# Mutating a nanobody against a CYTH domain protein

Our target is a CYTH domain-containing protein from Myxococcia: MGTEIERKFLVDVARLPREALREGSRFVQGYLSLSPTVRVRVSERPGLPTEAWITVKGPGGLMRAEYEYAIPVEDARAMVLLCVASLRKTRFRVLVGDHVWDLDQYHDRYEGLWIAEIELDEPDEDFTRPPWITDEVTDDPAYTNAAIALGSLPTPTR

Our starting nanobody, numbered sequentially along the chain: QVQLQESGGGLVQPGGSLRLSCSASGSFSIANNMGWYRQALGKQRELVANIAAAGITEYIDSVKGRFTISRDNAKNMVYLQMNSLKPEDTAVYFCNARQFNEENVFELDDYWGQGTQVTVSS

Backbone model:
Amino acid sequence: MGTEIERKFLVDVARLPREALREGSRFVQGYLSLSPTVRVRVSERPGLPTEAWITVKGPGGLMRAEYEYAIPVEDARAMVLLCVASLRKTRFRVLVGDHVWDLDQYHDRYEGLWIAEIELDEPDEDFTRPPWITDEVTDDPAYTNAAIALGSLPTPTR
Amino acid sequence: QVQLQESGGGLVQPGGSLRLSCSASGSFSIANNMGWYRQALGKQRELVANIAAAGITEYIDSVKGRFTISRDNAKNMVYLQMNSLKPEDTAVYFCNARQFNEENVFELDDYWGQGTQVTVSS
């Protein structure tokens, strides 16, 4: 049983350092349920074994209950096919000051969308702001991974 | 090569109903997800409703209780029954289908139709 404390920001891609974009992990995430969130994730990184996880998350933006368990990869692949919503993203881990940021590049219908996430020990913990983050979207329900997976975040006109 | 074709759009008075249909042509297995999106003039494309192969549905709040999505897996068809239409529902409606490769879920195809116009005006 755990609590996740996390803040999310949009990203100015032009300012991203190139070394930060080396060797990301590829994710496919499916949602078996959106409320409560029940998510299956398959994760790949070059040269490493494939991993898979099932995650249950409680409601909220900044602070959320989170329960996460490793599961067999073959089961996770089958579970993804059952999901009502899914997304693909590439995650890079970037050290800024004393914190490691999760820098997520979304694919498919949200190609071009990047979100940076920082996990904190306390809700009001200070952190060094990298120059490449912009608007905070922590409490915006449109920018949850579940909403992105469902496709409910509006996309630019063509 | 898969193509989605929408039909059933048109002009309707407020309070009226329309039923949109989307058919898939070409070779593909049953899509994992099918759905409807809409784009109003000057706005971004937004989700309206999504339905998984097993029948689980999701809707945006503004259409709940008025719109119903359904699918026919044998025909790879998806439908959107739109009741109690409002001028705010005026948009081009796009059909979407998503298909994962069962042997590699990192490979997926995301197909879009060309859209059908729905206009709600008195």
């Amino acid at each position: 049983m755990g609590t996740e404390i996390e803040r999310k920001f949009l990203v100015d891609v032009a300012r991203l350092p190139r070394e930060a974009l080396r060797e990301g992990s590829r994710f496919v995430q499916g949602y078996l349920s959106l409320s409560p969130t029940v998510r299956v994730r398959v994760s790949e990184r070059p040269g490493l074994p494939t991993e898979a996880w099932i995650t249950v998350k409680g409601p909220g933006g900044l602070m959320r209950a989170e329960y996460e368990y490793a599961i067999p990869v073959e089961d996770a692949r089958a579970m993804v096919l059952l999901c009502v919503a899914s997304l693909r993203k590439t995650r890079f881990r970037v050290l800024v000051g004393d914190h490691v940021w999760d820098l997520d590049q979304y694919h498919d219908r949200y190609e071009g969308l990047w979100i940076a996430e920082i996990e904190l020990d306390e809700p009001d913990e200070d952190f060094t702001r990298p120059p490449w983050i912009t608007d905070e979207v922590t409490d915006d329900p449109a920018y949850t991974n579940a909403a992105i997976a469902l496709g409910s975040l509006p996309t630019p006109t063509r | 090569q898969v193509q989605l074709q929408e039909s059933g759009g048109g002009l309707v008075q407020p309070g009226g109903s329309l039923r949109l249909s989307c058919s898939a042509s070409g070779s593909f297995s049953i899509a994992n997800n099918m759905g409807w999106y809409r784009q109003a003039l000057g706005k971004q494309r937004e989700l309206v409703a999504n339905i998984a192969a097993a029948g689980i549905t999701e809707y945006i709040d503004s259409v709940k209780g008025r719109f119903t999505i359904s699918r026919d897996n044998a025909k790879n068809m998806v439908y959107l029954q739109m009741n109690s239409l409002k001028p705010e529902d005026t948009a081009v409606y796009f059909c979407n289908a998503r298909q994962f490769n069962e042997e590699n879920v990192f490979e997926l195809d995301d197909y879009w139709g060309q859209g059908t116009q729905v206009t709600v005006s008195s």

Every structure and binding outcome here is a prediction, with no affinity measurement behind it.

## 1. A52V+R98K+F100Y+F106I

We begin with four mutations. The binder's A52 touches target V84, and its R98 hydrogen-bonds to the backbone of target S86, near R109. In CDR3, F100 rests on target V80, L81 and S86. F106 covers target R26, F27, V28, V42 and E44, while its backbone bonds to R88.

Together they are predicted to weaken binding, and no reliable pose emerges. Losing the broad ring at 106 may matter, but we cannot single out a cause.

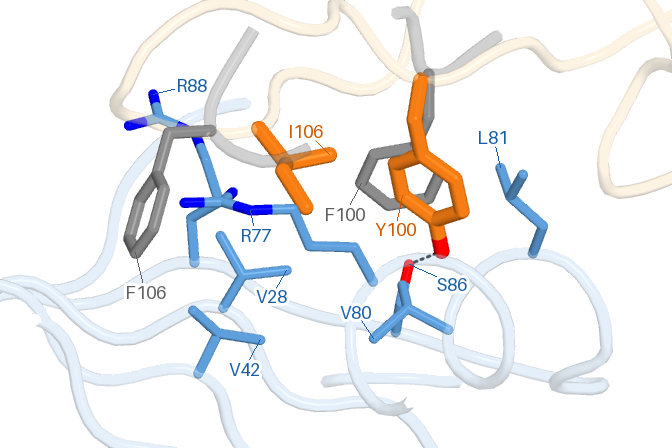
F106I and F100Y near target V28, V42, V80 and L81, with old side chains gray, new ones orange and target residues blue. The close-ups each come from a single predicted structure, whose polar contacts are dashed; the text counts only contacts that most of the models share.

## 2. V105I

Now take the binder's V105, which lies against target V28, R77 and V80.

The predicted effect is positive, so this design becomes the incumbent, our running best. Isoleucine keeps those contacts and also reaches target V42. Its extra carbon probably fills the hydrophobic patch more completely.

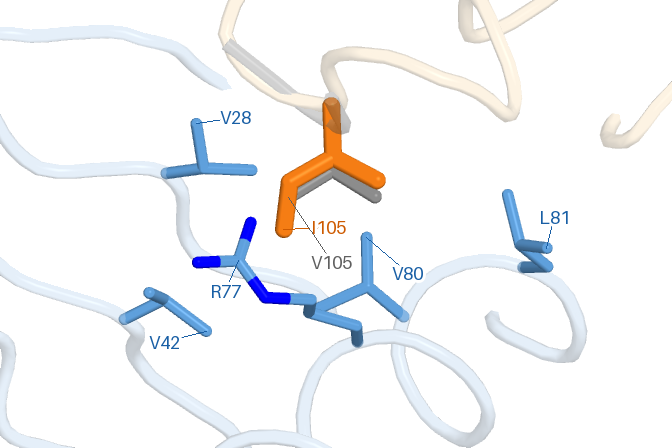
V105I among target V28, V42, R77 and V80.

## 3. N32T+A52Q+R98E+F106N

The binder's N32 hydrogen-bonds to the backbone of target L81, and A52 grazes target L82, C83 and V84. R98 still meets target S86 and R109, and F106 spans its patch around target V28.

This combination is predicted to weaken binding greatly, leaving the pose uncertain. Asparagine seems a poor substitute for a large aromatic ring, though any of the four mutations could contribute.

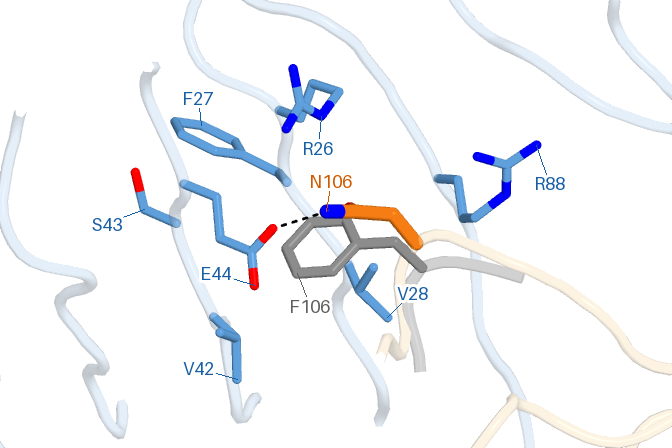
F106N beside target R26, F27, V28, V42 and E44.

## 4. L108K

Here the binder's L108, which only brushes target R88 and D108, becomes lysine.

The predicted effect is strongly negative, with no dependable pose. Lysine would face both a positive and a negative neighbor, but the contacts do not explain so large a loss.

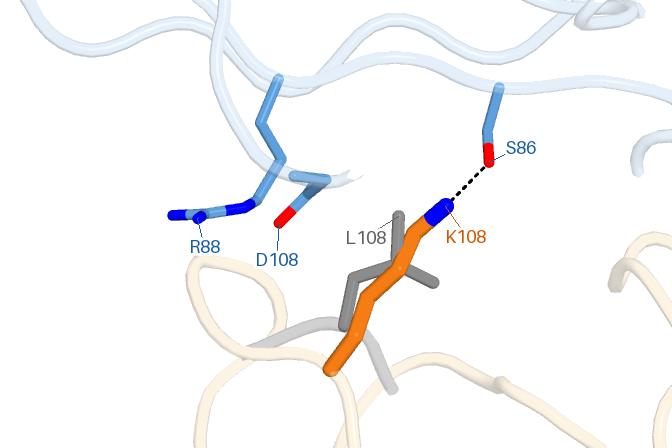
L108K near target S86, R88 and D108.

## 5. N32K+I56V+E58P+D110E

Beforehand, the binder's N32 bonds to the backbone of target L81, and I56 touches target V84. E58 lies against target L34 and L150, and D110 forms a salt bridge with target R109.

Predicted binding weakens sharply, and the nanobody cannot be placed with confidence. Proline can disrupt a strand's backbone hydrogen bonding, which makes E58P one suspect among four.

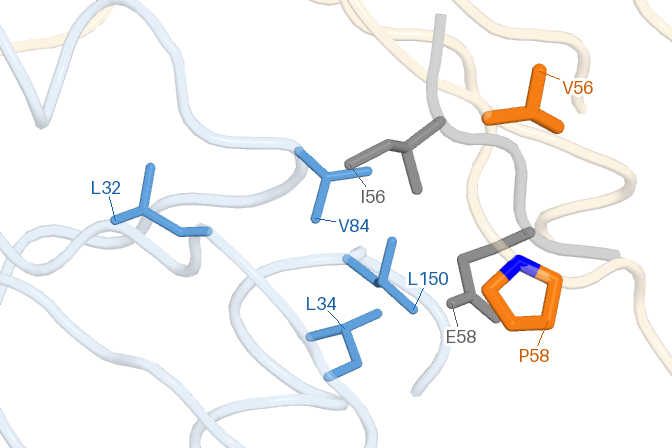
E58P and I56V overlaid on the incumbent's pose, near target L32, L34, V84 and L150.

## 6. A52V

Let's look at A52V alone. The binder's alanine makes only glancing contact with target L82, C83 and V84.

Valine is predicted to weaken binding, and the pose is unresolved. There may be little room for a branched side chain here. That would fit designs 1 and 3, which also enlarge this residue.

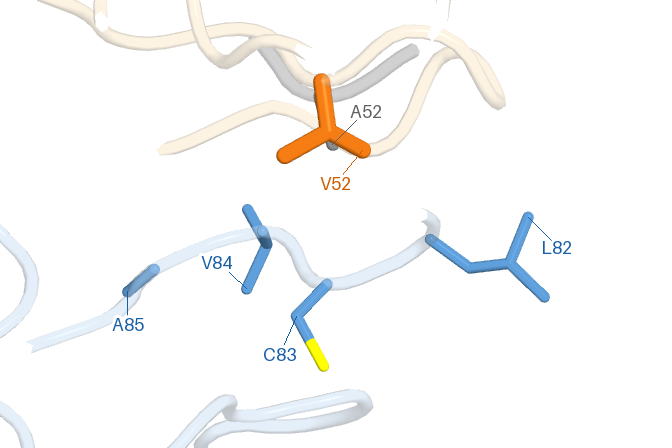
A52V overlaid on the incumbent's pose, beside target L82, C83 and V84.

## 7. N96R

At the base of CDR3, the binder's N96 sits just within reach of target R109.

With arginine here, the predicted effect is large and negative. We have no trustworthy pose to inspect, but crowding and repulsion between the two arginines are plausible reasons.

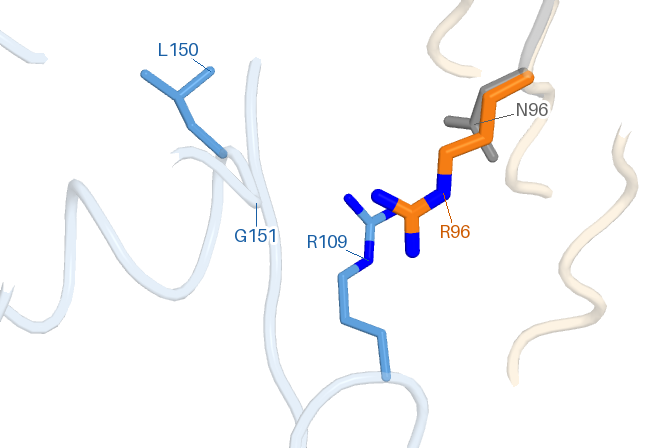
N96R overlaid on the incumbent's pose, near target R109, L150 and G151.

## 8. E58V

Back in CDR2, the binder's E58 holds a charged side chain against target L34 and L150.

Valine is predicted to strengthen binding, and we carry it forward. It touches target L34 and V84, while the binder's Q44 loses contact with target T155. This nonpolar surface probably suits valine because glutamate must give up water there with no opposite charge to compensate.

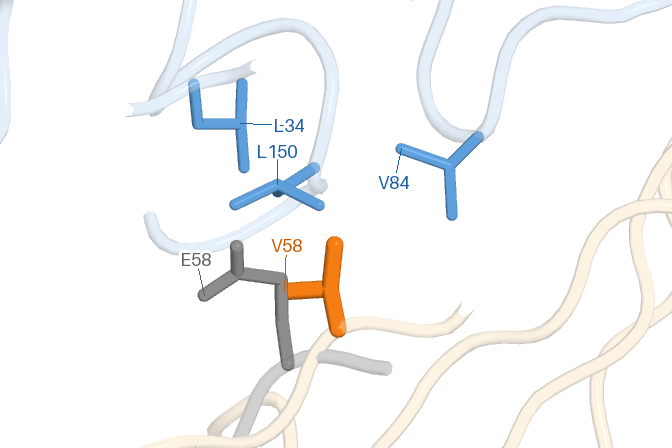
E58V beside target L34, V84 and L150.

## 9. N33V

In the incumbent, CDR1 residue N33 touches target V84 and hydrogen-bonds to the backbone of target C83 and V84.

The mutation has a positive predicted effect and joins the incumbent. V33 gives up those bonds but stays against V84. Elsewhere, the binder's N32 regains its bond to target L81, and F100 loses a contact with target V28. Nonpolar packing, perhaps helped by the restored bond, seems to outweigh the losses.

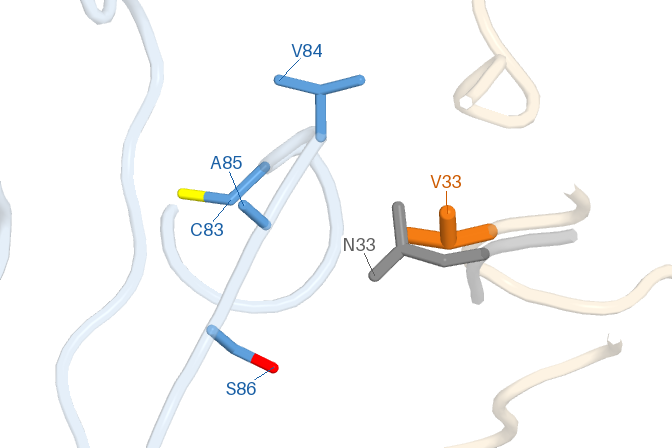
N33V next to target C83, V84, A85 and S86.

## 10. D110E

Next we lengthen the binder's D110, the salt-bridge partner of target R109, by one carbon.

Predicted binding is essentially unchanged, and the incumbent keeps aspartate. Glutamate preserves the bridge, although the binder's N96, R98 and W112 lose their interactions with R109. The charge appears to matter more than the exact length.

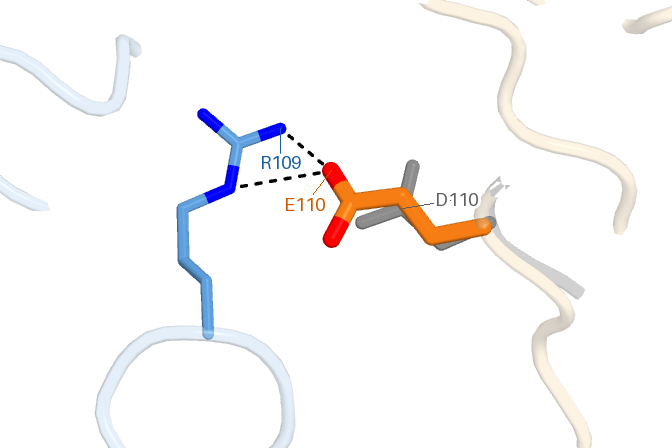
D110E with target R109.

## 11. L108K

We return to L108K, now with V33 and V58 in place. The binder's leucine makes only slight contact with target D108.

Lysine is predicted to weaken binding. This time we can see it lying against target D108 and forming a salt bridge. Evidently that is not enough in this setting, perhaps because the binder's R98 already puts positive charge nearby.

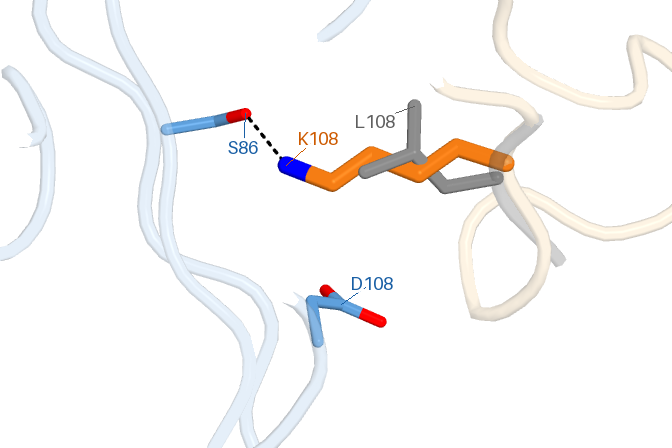
L108K near target S86 and D108.

## 12. N50V+A53I+R98I+L108K

The binder's N50 bonds to the backbone of target V84, while A53 has no lasting contact. R98 bonds to the backbone of target S86 but lies against the like-charged R109. L108 skims target D108.

The set is predicted to strengthen binding, and all four mutations enter the incumbent. V50 rests on target V84, I53 reaches target L82, and the binder's I56 picks up target L32. I98 only grazes R109. K108 makes its salt bridge to target D108 and now hydrogen-bonds to S86 as well.

Notice that lysine alone has twice lowered predicted binding. Removing R98 may relieve repulsion and free S86 for it, or the new CDR2 contacts may simply outweigh its cost. This design cannot separate those explanations.

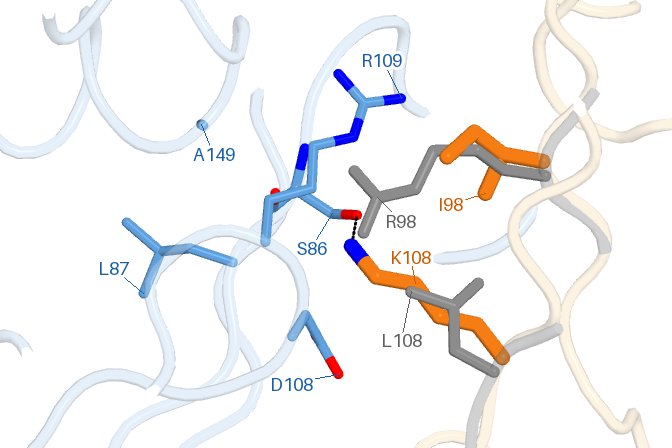
R98I and L108K around target S86, D108 and R109.

## 13. I30P+I98R+I105V+D110E

The binder's I30 has no persistent target contact, and I98 lightly touches target R109. I105 sits among target V28, V42, R77 and V80, and D110 pairs with R109.

Here the predicted effect is negative. P30 still contacts nothing steadily, and E110 keeps the bridge, but R98 brings positive charge back beside R109 and V105 loses V80. The binder's Y37 gains packing against R109, while N96 loses its bond to it. I53 and I56 also lose target L82 and L32, respectively. Renewed repulsion and poorer packing are likely contributors, though neither is isolated.

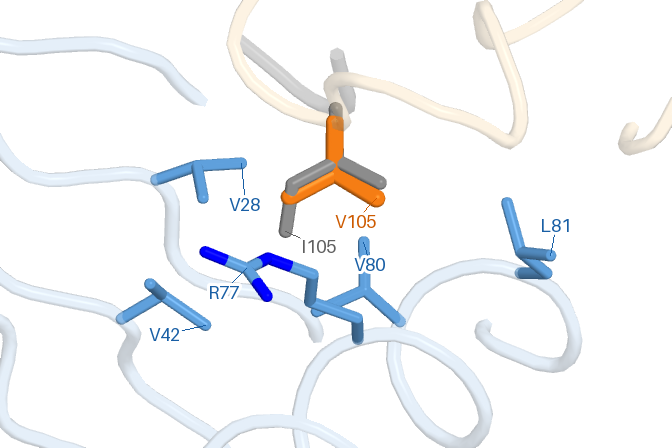
I105V among target V28, V42, R77 and V80.

## 14. D110S

Now the binder's D110, still paired with target R109, becomes a small, neutral serine.

This is predicted to weaken binding. Serine makes no stable contact, and the binder's Y37 and N96 both lose their hydrogen bonds to R109. Since glutamate is tolerated in design 10, we can infer that a negative charge here helps hold the arginine in place.

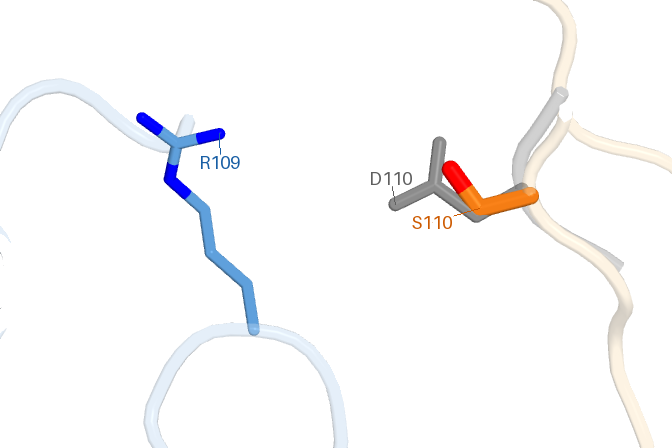
D110S near target R109.

## 15. I105N

The binder's I105, nestled against target V28, V42, R77 and V80, changes to a polar residue of similar size.

The predicted effect on binding is negative. Asparagine keeps the other contacts but loses V42. Its amide probably suits these valines poorly, which agrees with the preference for nonpolar bulk in design 2.

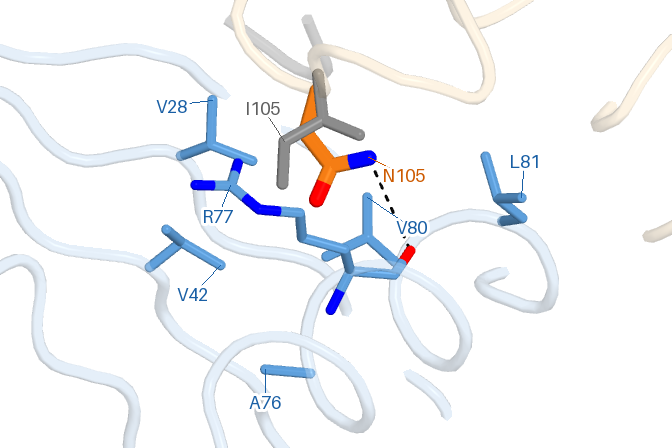
I105N among target V28, V42, R77 and V80.

## 16. A52Y+I56Y+V58I+K108N

On the binder, A52 touches target V84, I56 touches L32 and V84, and V58 touches L34, V84 and L150. K108 engages target S86 and D108.

These mutations are predicted to weaken binding severely, and no credible pose remains. Three larger side chains may overcrowd the surface around V84, and asparagine cannot form the salt bridge. We cannot divide the blame among them.

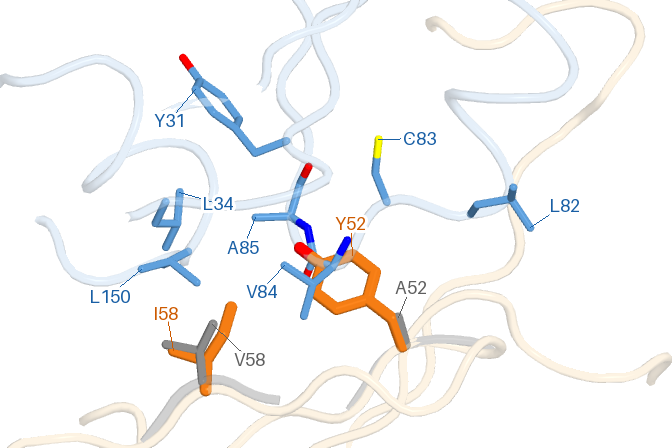
A52Y and V58I overlaid on the incumbent's pose, near target L34, L82, V84 and L150.

## What the predictions favor

The best overall is design 12, carrying N33V+N50V+A53I+E58V+R98I+V105I+L108K. Its modelled interface is confident, and it is predicted to bind far better than the start.

Here is its sequence: QVQLQESGGGLVQPGGSLRLSCSASGSFSIANVMGWYRQALGKQRELVAVIAIAGITVYIDSVKGRFTISRDNAKNMVYLQMNSLKPEDTAVYFCNAIQFNEENIFEKDDYWGQGTQVTVSS

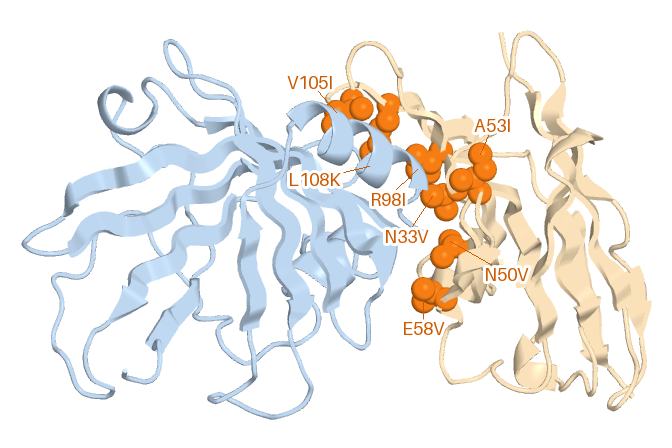
The final complex, with the target pale blue, the binder pale orange and side chains that differ from the start as orange spheres.

So what does this target want? Around its V84, L32, L34 and L82, the predictions favor aliphatic side chains: valine at binder positions 33, 50 and 58, and isoleucine at 53 and 56. Position 52 does best as alanine.

The patch around target V28, V42 and V80 favors isoleucine at binder position 105, flanked by F100 and F106. Those rings are only ever replaced alongside other mutations, so their individual importance is less certain.

Target R109 favors an acidic residue at binder position 110, with hydrogen bonds from Y37 and N96. The binder's K108 pairs with target D108, but appears in an improved design only together with I98, V50 and I53.

Finally, the predictions argue against positive charge near target R109, against polar side chains on the hydrophobic patches, and against extra bulk at binder position 52.